# Reshaping a nanobody against a pilus assembly protein

The starting design is a nanobody modelled against the helices of a pilus assembly transmembrane protein from the Rhizobium/Agrobacterium group. All structures and binding effects here are computed estimates, untested by experiment.

Target sequence, possibly a single domain: MTPSFSAKMPRPNAPETIDLEFAVENALAIAEDIDGPDVFVTADGPKIVLSGWLATEEEIDRAGKIAATICGIARVDNQIVRG

Starting nanobody: QVQLQESGGGLVQPGGSLRLSCAASGSISDSDVVGWYRQAPGKQREPVAISLNPDETLYAEPVKGRFTISRDNAQNKVYLQMNSLKPEDTAVYYCWLFDIETNVVSWGQGTQVTVSS

A model of the two together, with the target as the first chain:
Amino acid sequence: MTPSFSAKMPRPNAPETIDLEFAVENALAIAEDIDGPDVFVTADGPKIVLSGWLATEEEIDRAGKIAATICGIARVDNQIVRG
Amino acid sequence: QVQLQESGGGLVQPGGSLRLSCAASGSISDSDVVGWYRQAPGKQREPVAISLNPDETLYAEPVKGRFTISRDNAQNKVYLQMNSLKPEDTAVYYCWLFDIETNVVSWGQGTQVTVSS
């Protein structure tokens, strides 16, 4: 929903805040140099969908692994493309 | 939902150290994600340190080598050891915990850290 590198995080009690998205967005924002221009984290029911683009396959894989560590590998749909 | 309460903030000289504590009202599981973020006046809040599990941690570039996040499951606490503090570290620091079983984030109220020359 909100890009992790440019997004202002809402307060925890805001109705539009999705706690799973918050956890994953924080981890991706901080992890190494994954901070490409456009990575998006969206909760889709029990799943986390990663989308947008990163420069390398290594960064894409790293983003997926971080999300999987937080919410479980079966819940991650890594749709980030190389760009 | 676990409730969190930070402590340990204060005024410190540049080069000094502080240890922040975050007391949880319930058990902290190894599968929980715990972290700290900070917000300085007039700036967006930014993540500082995240413990994905007891063995994996992430640190924001400005604090690498100076800050250490840790857990004490026996006491239901999370810590942030802050060394070699700089004026740029001045902010309100918040702890948070993500419970994978409930998909709920718990937030602390924040503790002020001021580093003044």
């Amino acid at each position: 929903m909100t890009p992790s590198f440019s997004a202002k995080m809402p307060r925890p009690n805001a109705p539009e805040t999705i706690d799973l998205e918050f956890a994953v967005e924080n981890a991706l924002a901080i992890a190494e140099d994954i901070d490409g221009p456009d990575v998006f984290v969206t909760a889709d029911g029990p799943k986390i969908v990663l989308s947008g683009w990163l420069a390398t396959e290594e960064e894409i894989d790293r983003a997926g692994k971080i999300a999987a560590t937080i919410c479980g590998i079966a819940r991650v749909d890594n749709q980030i493309v190389r760009g | 939902q676990v409730q969190l309460q930070e402590s340990g903030g204060g005024l410190v000289q540049p080069g000094g150290s502080l240890r922040l504590s975050c007391a949880a009202s319930g058990s902290i599981s190894d599968s929980d994600v715990v972290g700290w973020y900070r917000q300085a006046p007039g700036k967006q809040r930014e993540p500082v340190a995240i413990s994905l599990n007891p063995d994996e941690t992430l640190y924001a570039e400005p604090v690498k080598g100076r800050f250490t996040i840790s857990r004490d499951n026996a006491q239901n606490k999370v810590y942030l050891q802050m060394n070699s503090l700089k004026p740029e570290d001045t902010a309100v620091y918040y702890c948070w915990l993500f419970d994978i079983e409930t998909n709920v984030v718990s937030w602390g109220q924040g503790t002020q850290v001021t580093v003044s020359s």

Numbering is sequential along each chain, with no antibody scheme. The binder's CDR3 loop lies against target D19, L20, F22, A23 and N26, and also reaches I70 and C71. CDR2 covers target N26, A27, I30, T69 and I70, while the framework meets F22 and I30.

Every swap is in the binder. Each candidate is compared with the reference, the best design so far.

## L58→I and F98→Y

Q: L58 in CDR2 rests on target A27 and I30, and F98 in CDR3 on L20, A23 and I70. Should I expect L58→I with F98→Y to leave binding intact, or change it?

A: Change it, much for the worse, by prediction. No reliable pose emerges. Tyrosine's hydroxyl may suit that nonpolar patch poorly, but either swap could be responsible.

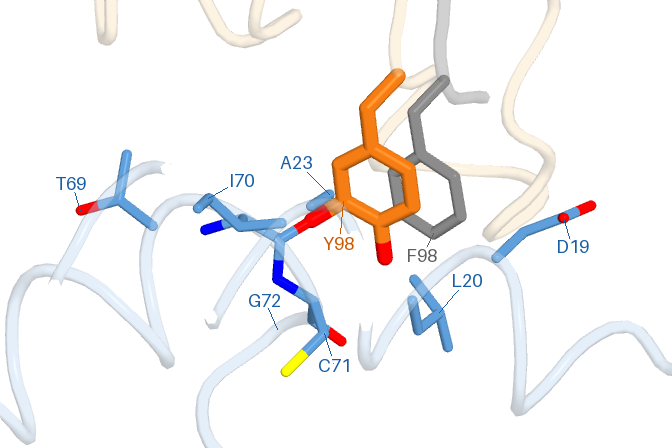
F98→Y near target L20, A23 and I70, with the old side chain gray, the new one orange and target residues blue. Each close-up shows one of several predicted models, with close polar atoms joined by dashes; the text goes by what most predictions agree on, which may be fewer bonds.

## L58→F and I100→L

Q: L58 contacts target A27 and I30, and I100 in CDR3 contacts C71. Does L58→F with I100→L improve, impair or maintain binding?

A: It likely impairs it, with a steep predicted drop and no dependable pose. Both positions stay hydrophobic, so shape may be the problem.

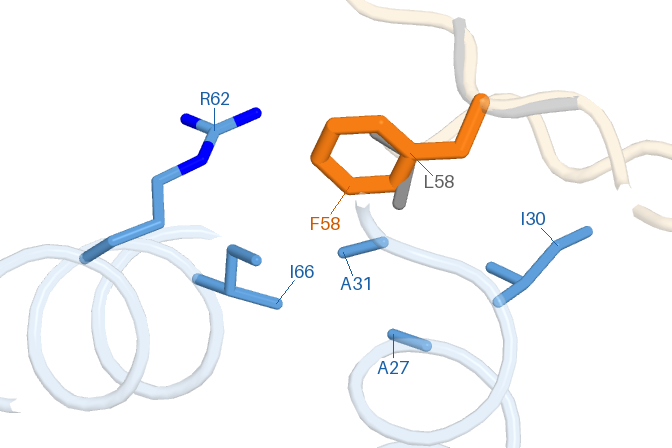
L58→F near target A27, I30 and A31, with the candidate laid onto the reference's pose.

## E56→S and N103→W

Q: E56 in CDR2 grazes target T69, and N103 in CDR3 brushes D19, L20 and R75. After E56→S and N103→W, how well does this nanobody bind?

A: Far less well, the model predicts. Its placement becomes uncertain. Lost charge or added bulk could matter, but such faint contacts explain little.

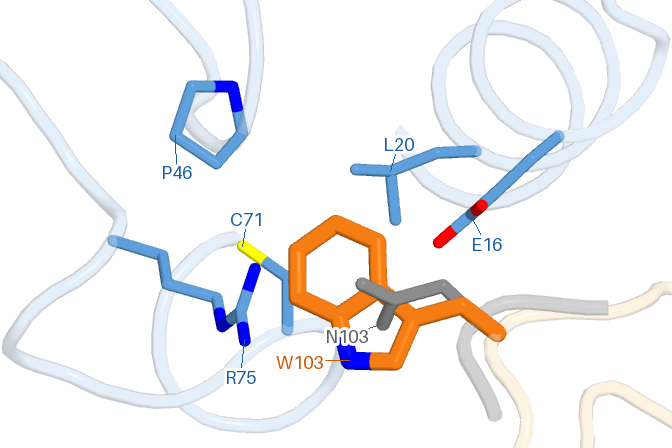
N103→W near target E16, L20 and R75.

## V105→H

Q: V105 in CDR3 lies against target D19 and F22, and its backbone hydrogen-bonds to D19. Should I expect V105→H to preserve binding, or change it?

A: Change it, with a large predicted loss. No trustworthy pose is found. The larger, more polar ring may fit poorly with the loop as it stands.

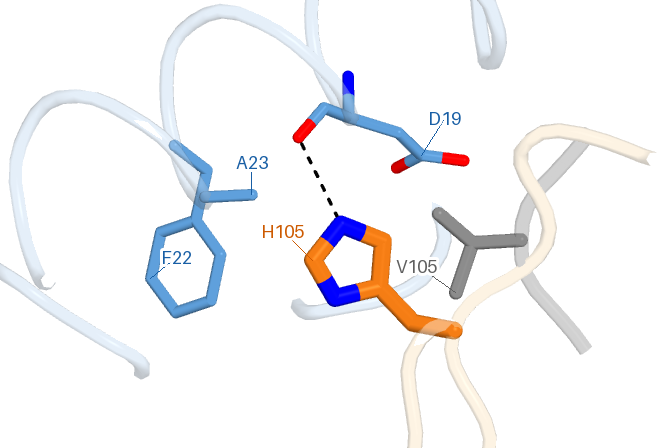
V105→H near target D19, F22 and A23.

## I100→R and V104→R

Q: In CDR3, I100 contacts target C71 and V104 skims D19. Estimate whether I100→R with V104→R improves, impairs or maintains binding.

A: It likely improves it, by prediction, and this candidate becomes the reference. R100 lies along target I70 and C71, hydrogen-bonding to the I70 backbone. R104 forms a salt bridge with target D19, touches E16 and hydrogen-bonds to the A14 backbone. Contacts also appear with target F5 and P10. Positive charge plausibly suits the acidic E16 and D19, though neither swap is tested alone.

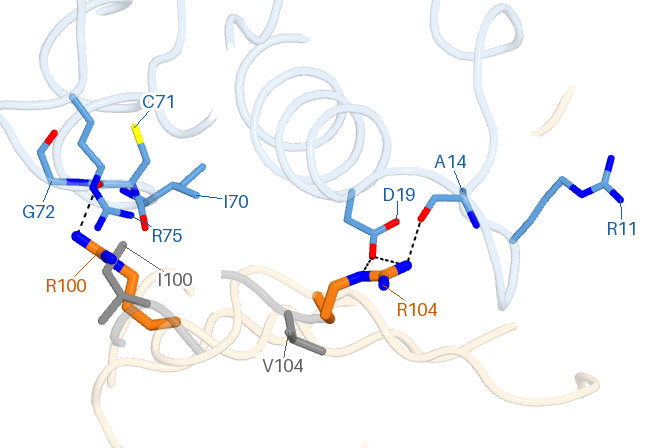
I100→R and V104→R near target A14, D19, I70 and C71.

## W96→F

Q: W96 in CDR3 covers target F22, A23 and N26. After W96→F, how well does the nanobody bind?

A: Less well, according to the prediction. F96 keeps no stable target contact, probably because its smaller ring cannot reach. Binder Y37 gains a hydrogen bond to target N26, but R104 loses its bond to A14 and A60 leaves I30.

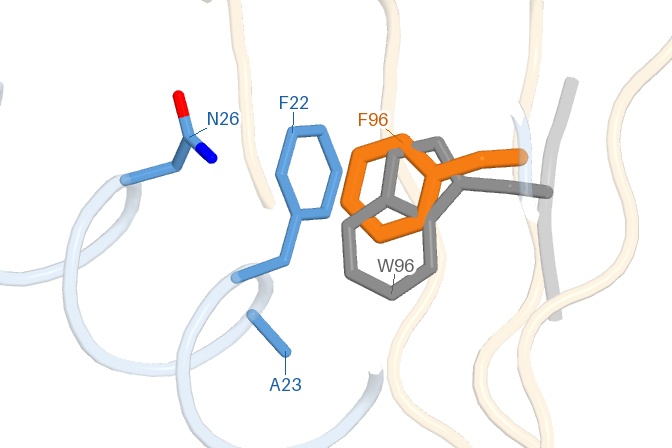
W96→F near target F22, A23 and N26.

## L52→V and R100→T

Q: L52 in CDR2 contacts target T69 and I70, while R100 touches C71 and hydrogen-bonds to the I70 backbone. Should I expect L52→V with R100→T to leave binding intact, or change it?

A: Change it, for the worse, in the model. V52 keeps only target T69, and T100 merely grazes I70, without the hydrogen bond. Shortening both side chains may leave I70 poorly covered.

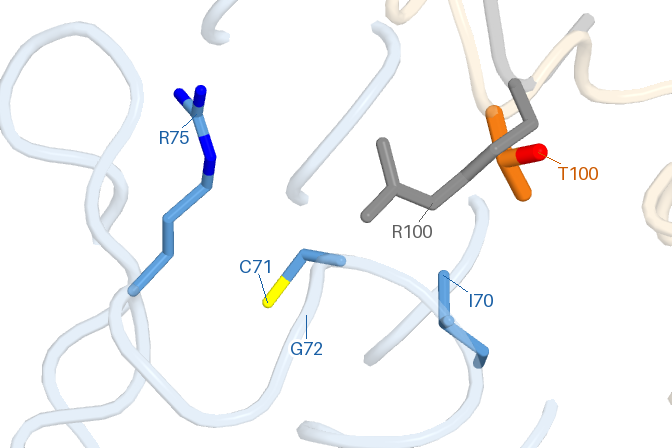
R100→T near target I70, C71 and R75.

## I50→R

Q: I50 in CDR2 sits against target N26, A27 and I30. Estimate whether I50→R improves, impairs or maintains binding.

A: It likely impairs it, severely in the prediction, leaving no credible pose. A long, charged side chain probably cannot settle on this tight, largely nonpolar surface.

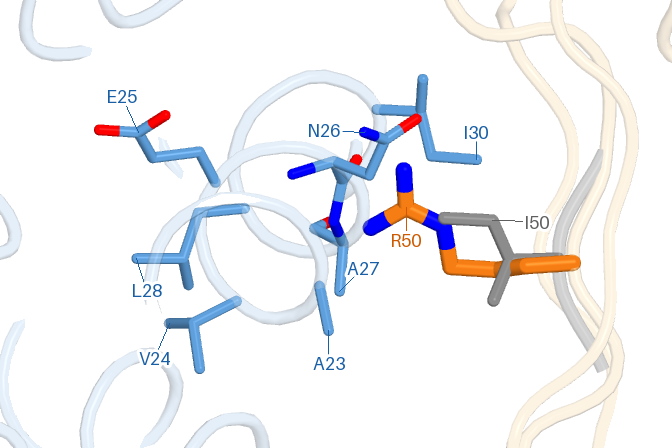
I50→R near target N26, A27 and I30, with the candidate laid onto the reference's pose.

## F98→L

Q: F98 touches target L20, A23 and I70. After F98→L, how well does the nanobody bind?

A: Far better, by prediction, and this becomes the reference, carrying both arginines. L98 touches only target L20, and binder L52 loses T69, so the contacts do not explain the gain. Perhaps a smaller hydrophobic side chain lets the loop seat more comfortably.

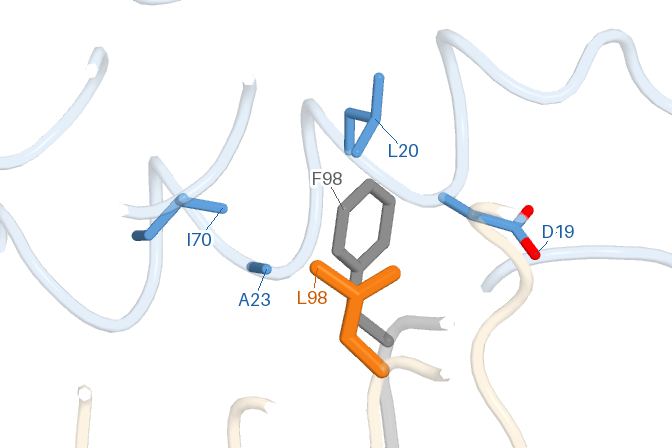
F98→L near target L20, A23 and I70.

## N103→K and R104→N

Q: N103 now rests on target E16 and L20, while R104 pairs with D19, touches E16 and hydrogen-bonds to A14. Should I expect N103→K with R104→N to preserve binding, or change it?

A: Change it, much for the worse, the model suggests. K103 keeps the same neighbours, but N104 only brushes target D19, losing the salt bridge and hydrogen bond. That loss may contribute, but it cannot be separated from the lysine's effect.

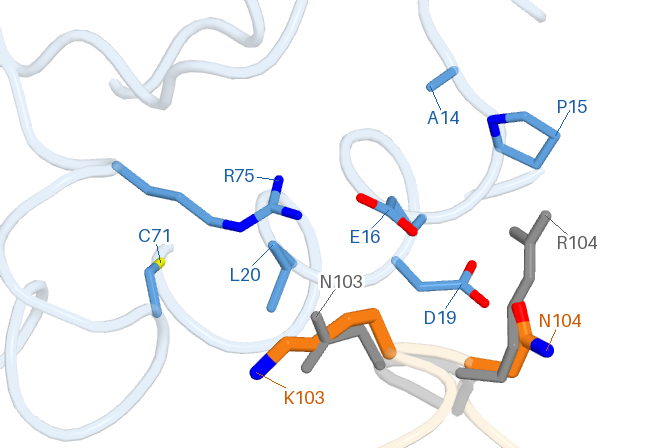
N103→K and R104→N near target A14, E16, D19 and L20.

## V33→T and V105→H

Q: V33 in CDR1 now only grazes target I70, while V105 touches F22 and hydrogen-bonds to D19 through its backbone. Does V33→T with V105→H improve, impair or maintain binding?

A: It likely improves it, by a large predicted margin, and both swaps join the reference. T33 and H105 keep their predecessors' contacts. In the framework, Y37 gains target N26 and K64 gains E32, hinting at a small shift in seating. Histidine fared badly in the starting design, so its effect appears to depend on T33, the earlier CDR3 swaps, or both.

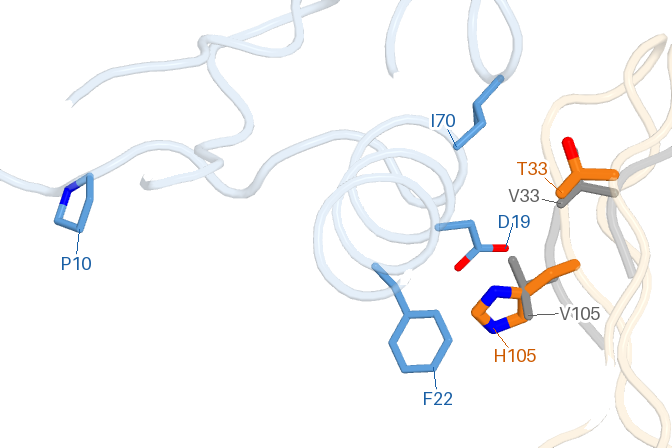
V105→H and V33→T near target D19, F22 and I70.

## R104→K

Q: R104 lies along target P15, E16 and D19, forming a salt bridge with D19. After R104→K, how well does the nanobody bind?

A: About as well as before, by prediction, so the reference stays. K104 only skims target E16 and D19, and binder R100 nears the like-charged target R75. The salt bridge seems dispensable here.

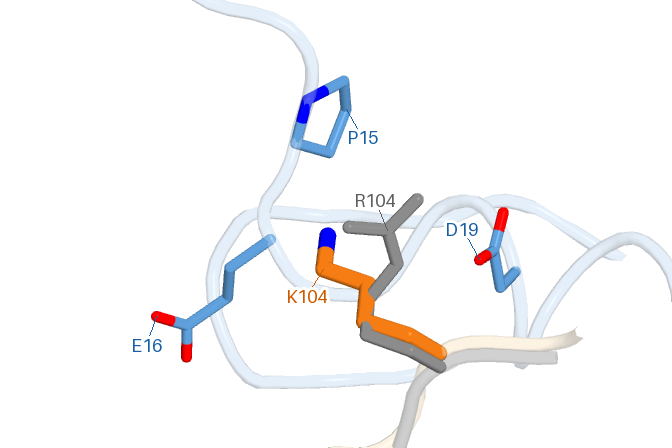
R104→K near target P15, E16 and D19.

## I50→R and E56→W

Q: I50 contacts target N26, A27 and I30, and E56 now forms a salt bridge with R62. Should I expect I50→R with E56→W to leave binding intact, or change it?

A: Change it, with a large predicted loss and no reliable pose. Arginine at 50 was damaging alone and may suffice here, though tryptophan also removes the charge that paired with target R62.

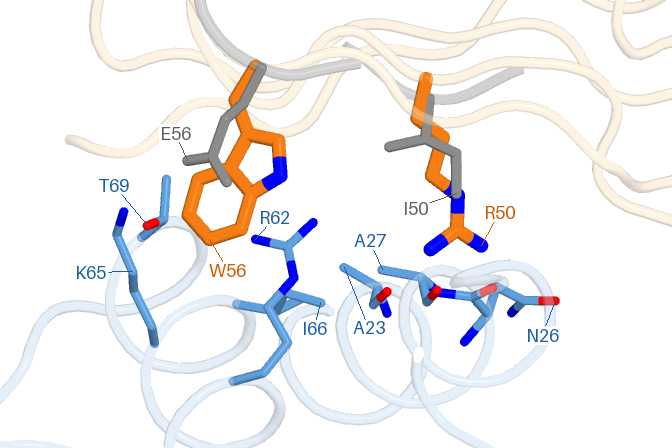
I50→R and E56→W near target N26, A27 and R62, with the candidate laid onto the reference's pose.

## I50→L and R104→Q

Q: I50 meets target N26, A27 and I30, and R104 meets P15, E16 and D19. Estimate whether I50→L with R104→Q improves, impairs or maintains binding.

A: It likely maintains it, in the model, and the reference stays. L50 keeps target A27 and I30, as might be expected of a similar hydrophobic residue. Q104 hardly reaches target D19, though binder L98 now touches it. Losing the salt bridge is again tolerated, so that alone probably does not explain the drop with N103→K and R104→N.

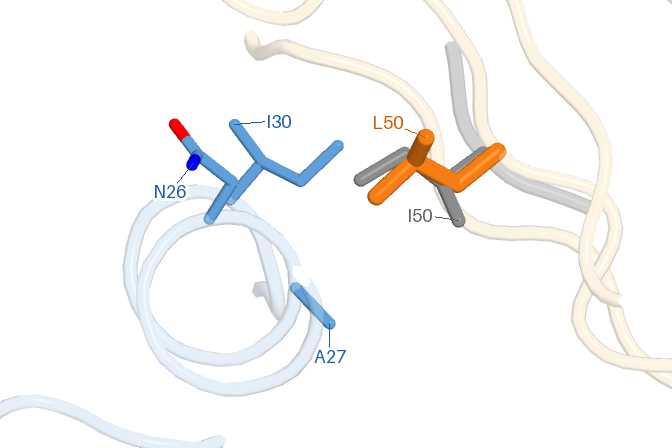
I50→L near target N26, A27 and I30.

## T33→K and R100→F

Q: T33 brushes target I70, while R100 now touches C71 and hydrogen-bonds to its backbone. After T33→K and R100→F, how well does the nanobody bind?

A: Predicted binding is about the same, and neither swap is kept. F100 makes no lasting contact, but K33 reaches target T69 and I70 and hydrogen-bonds to the T69 backbone. One grip on this helix end may replace another.

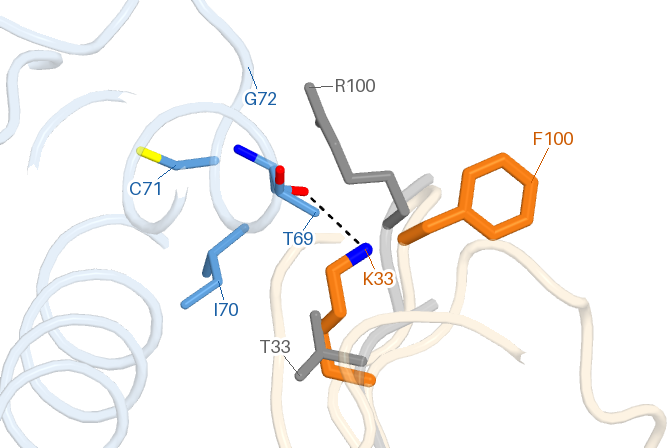
R100→F and T33→K near target T69, I70 and C71.

## W96→I

Q: W96 rests against target F22 and A23. Should I expect W96→I to preserve binding, or change it?

A: Change it, much for the worse, by prediction. I96 has no stable target contact, and binder R104 loses target P15 and D19, salt bridge included. Tryptophan's broad ring probably helps position the whole loop.

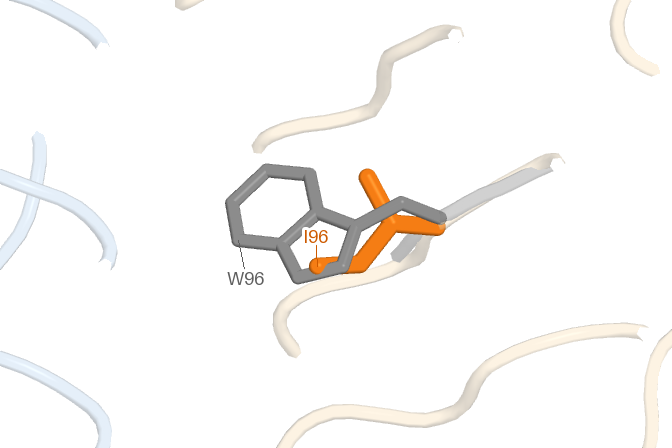
W96→I with the old binder laid onto the new pose, where no target residue is close enough to draw.

## The resulting design

The best design carries V33→T, F98→L, I100→R, V104→R and V105→H. It is predicted to bind far better than the start, with a confidently modelled interface.

Final sequence: QVQLQESGGGLVQPGGSLRLSCAASGSISDSDTVGWYRQAPGKQREPVAISLNPDETLYAEPVKGRFTISRDNAQNKVYLQMNSLKPEDTAVYYCWLLDRETNRHSWGQGTQVTVSS

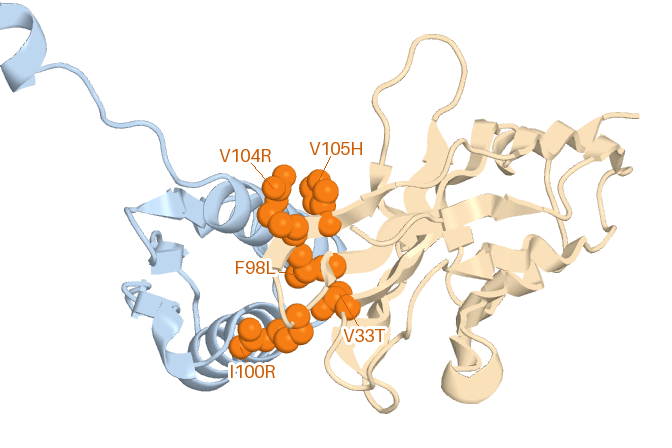
The whole final complex, with the target pale blue, the binder pale orange and side chains that differ from the start as orange spheres.

## What this target wants

The predictions favor a hydrophobic core: tryptophan at binder 96 against target F22 and A23, leucine at 98 against L20, and isoleucine or leucine at 50 against A27 and I30. Binder L52 and L58 extend this cover to target I70 and A31, although neither was changed alone.

Around that core, they favor long polar side chains. Binder R100, or K33 in its stead, hydrogen-bonds to the target backbone around T69 to C71. Binder R104 pairs with target D19, though lysine or glutamine can serve. Position 105 holds D19 through its backbone, with histidine favored only alongside the other retained swaps. Binder E56 and K64 complement target R62 and E32.

The predictions argue against shrinking W96, placing arginine at 50 or keeping an aromatic ring at 98. They also disfavor shortening 52 and 100 together, and pairing K103 with N104.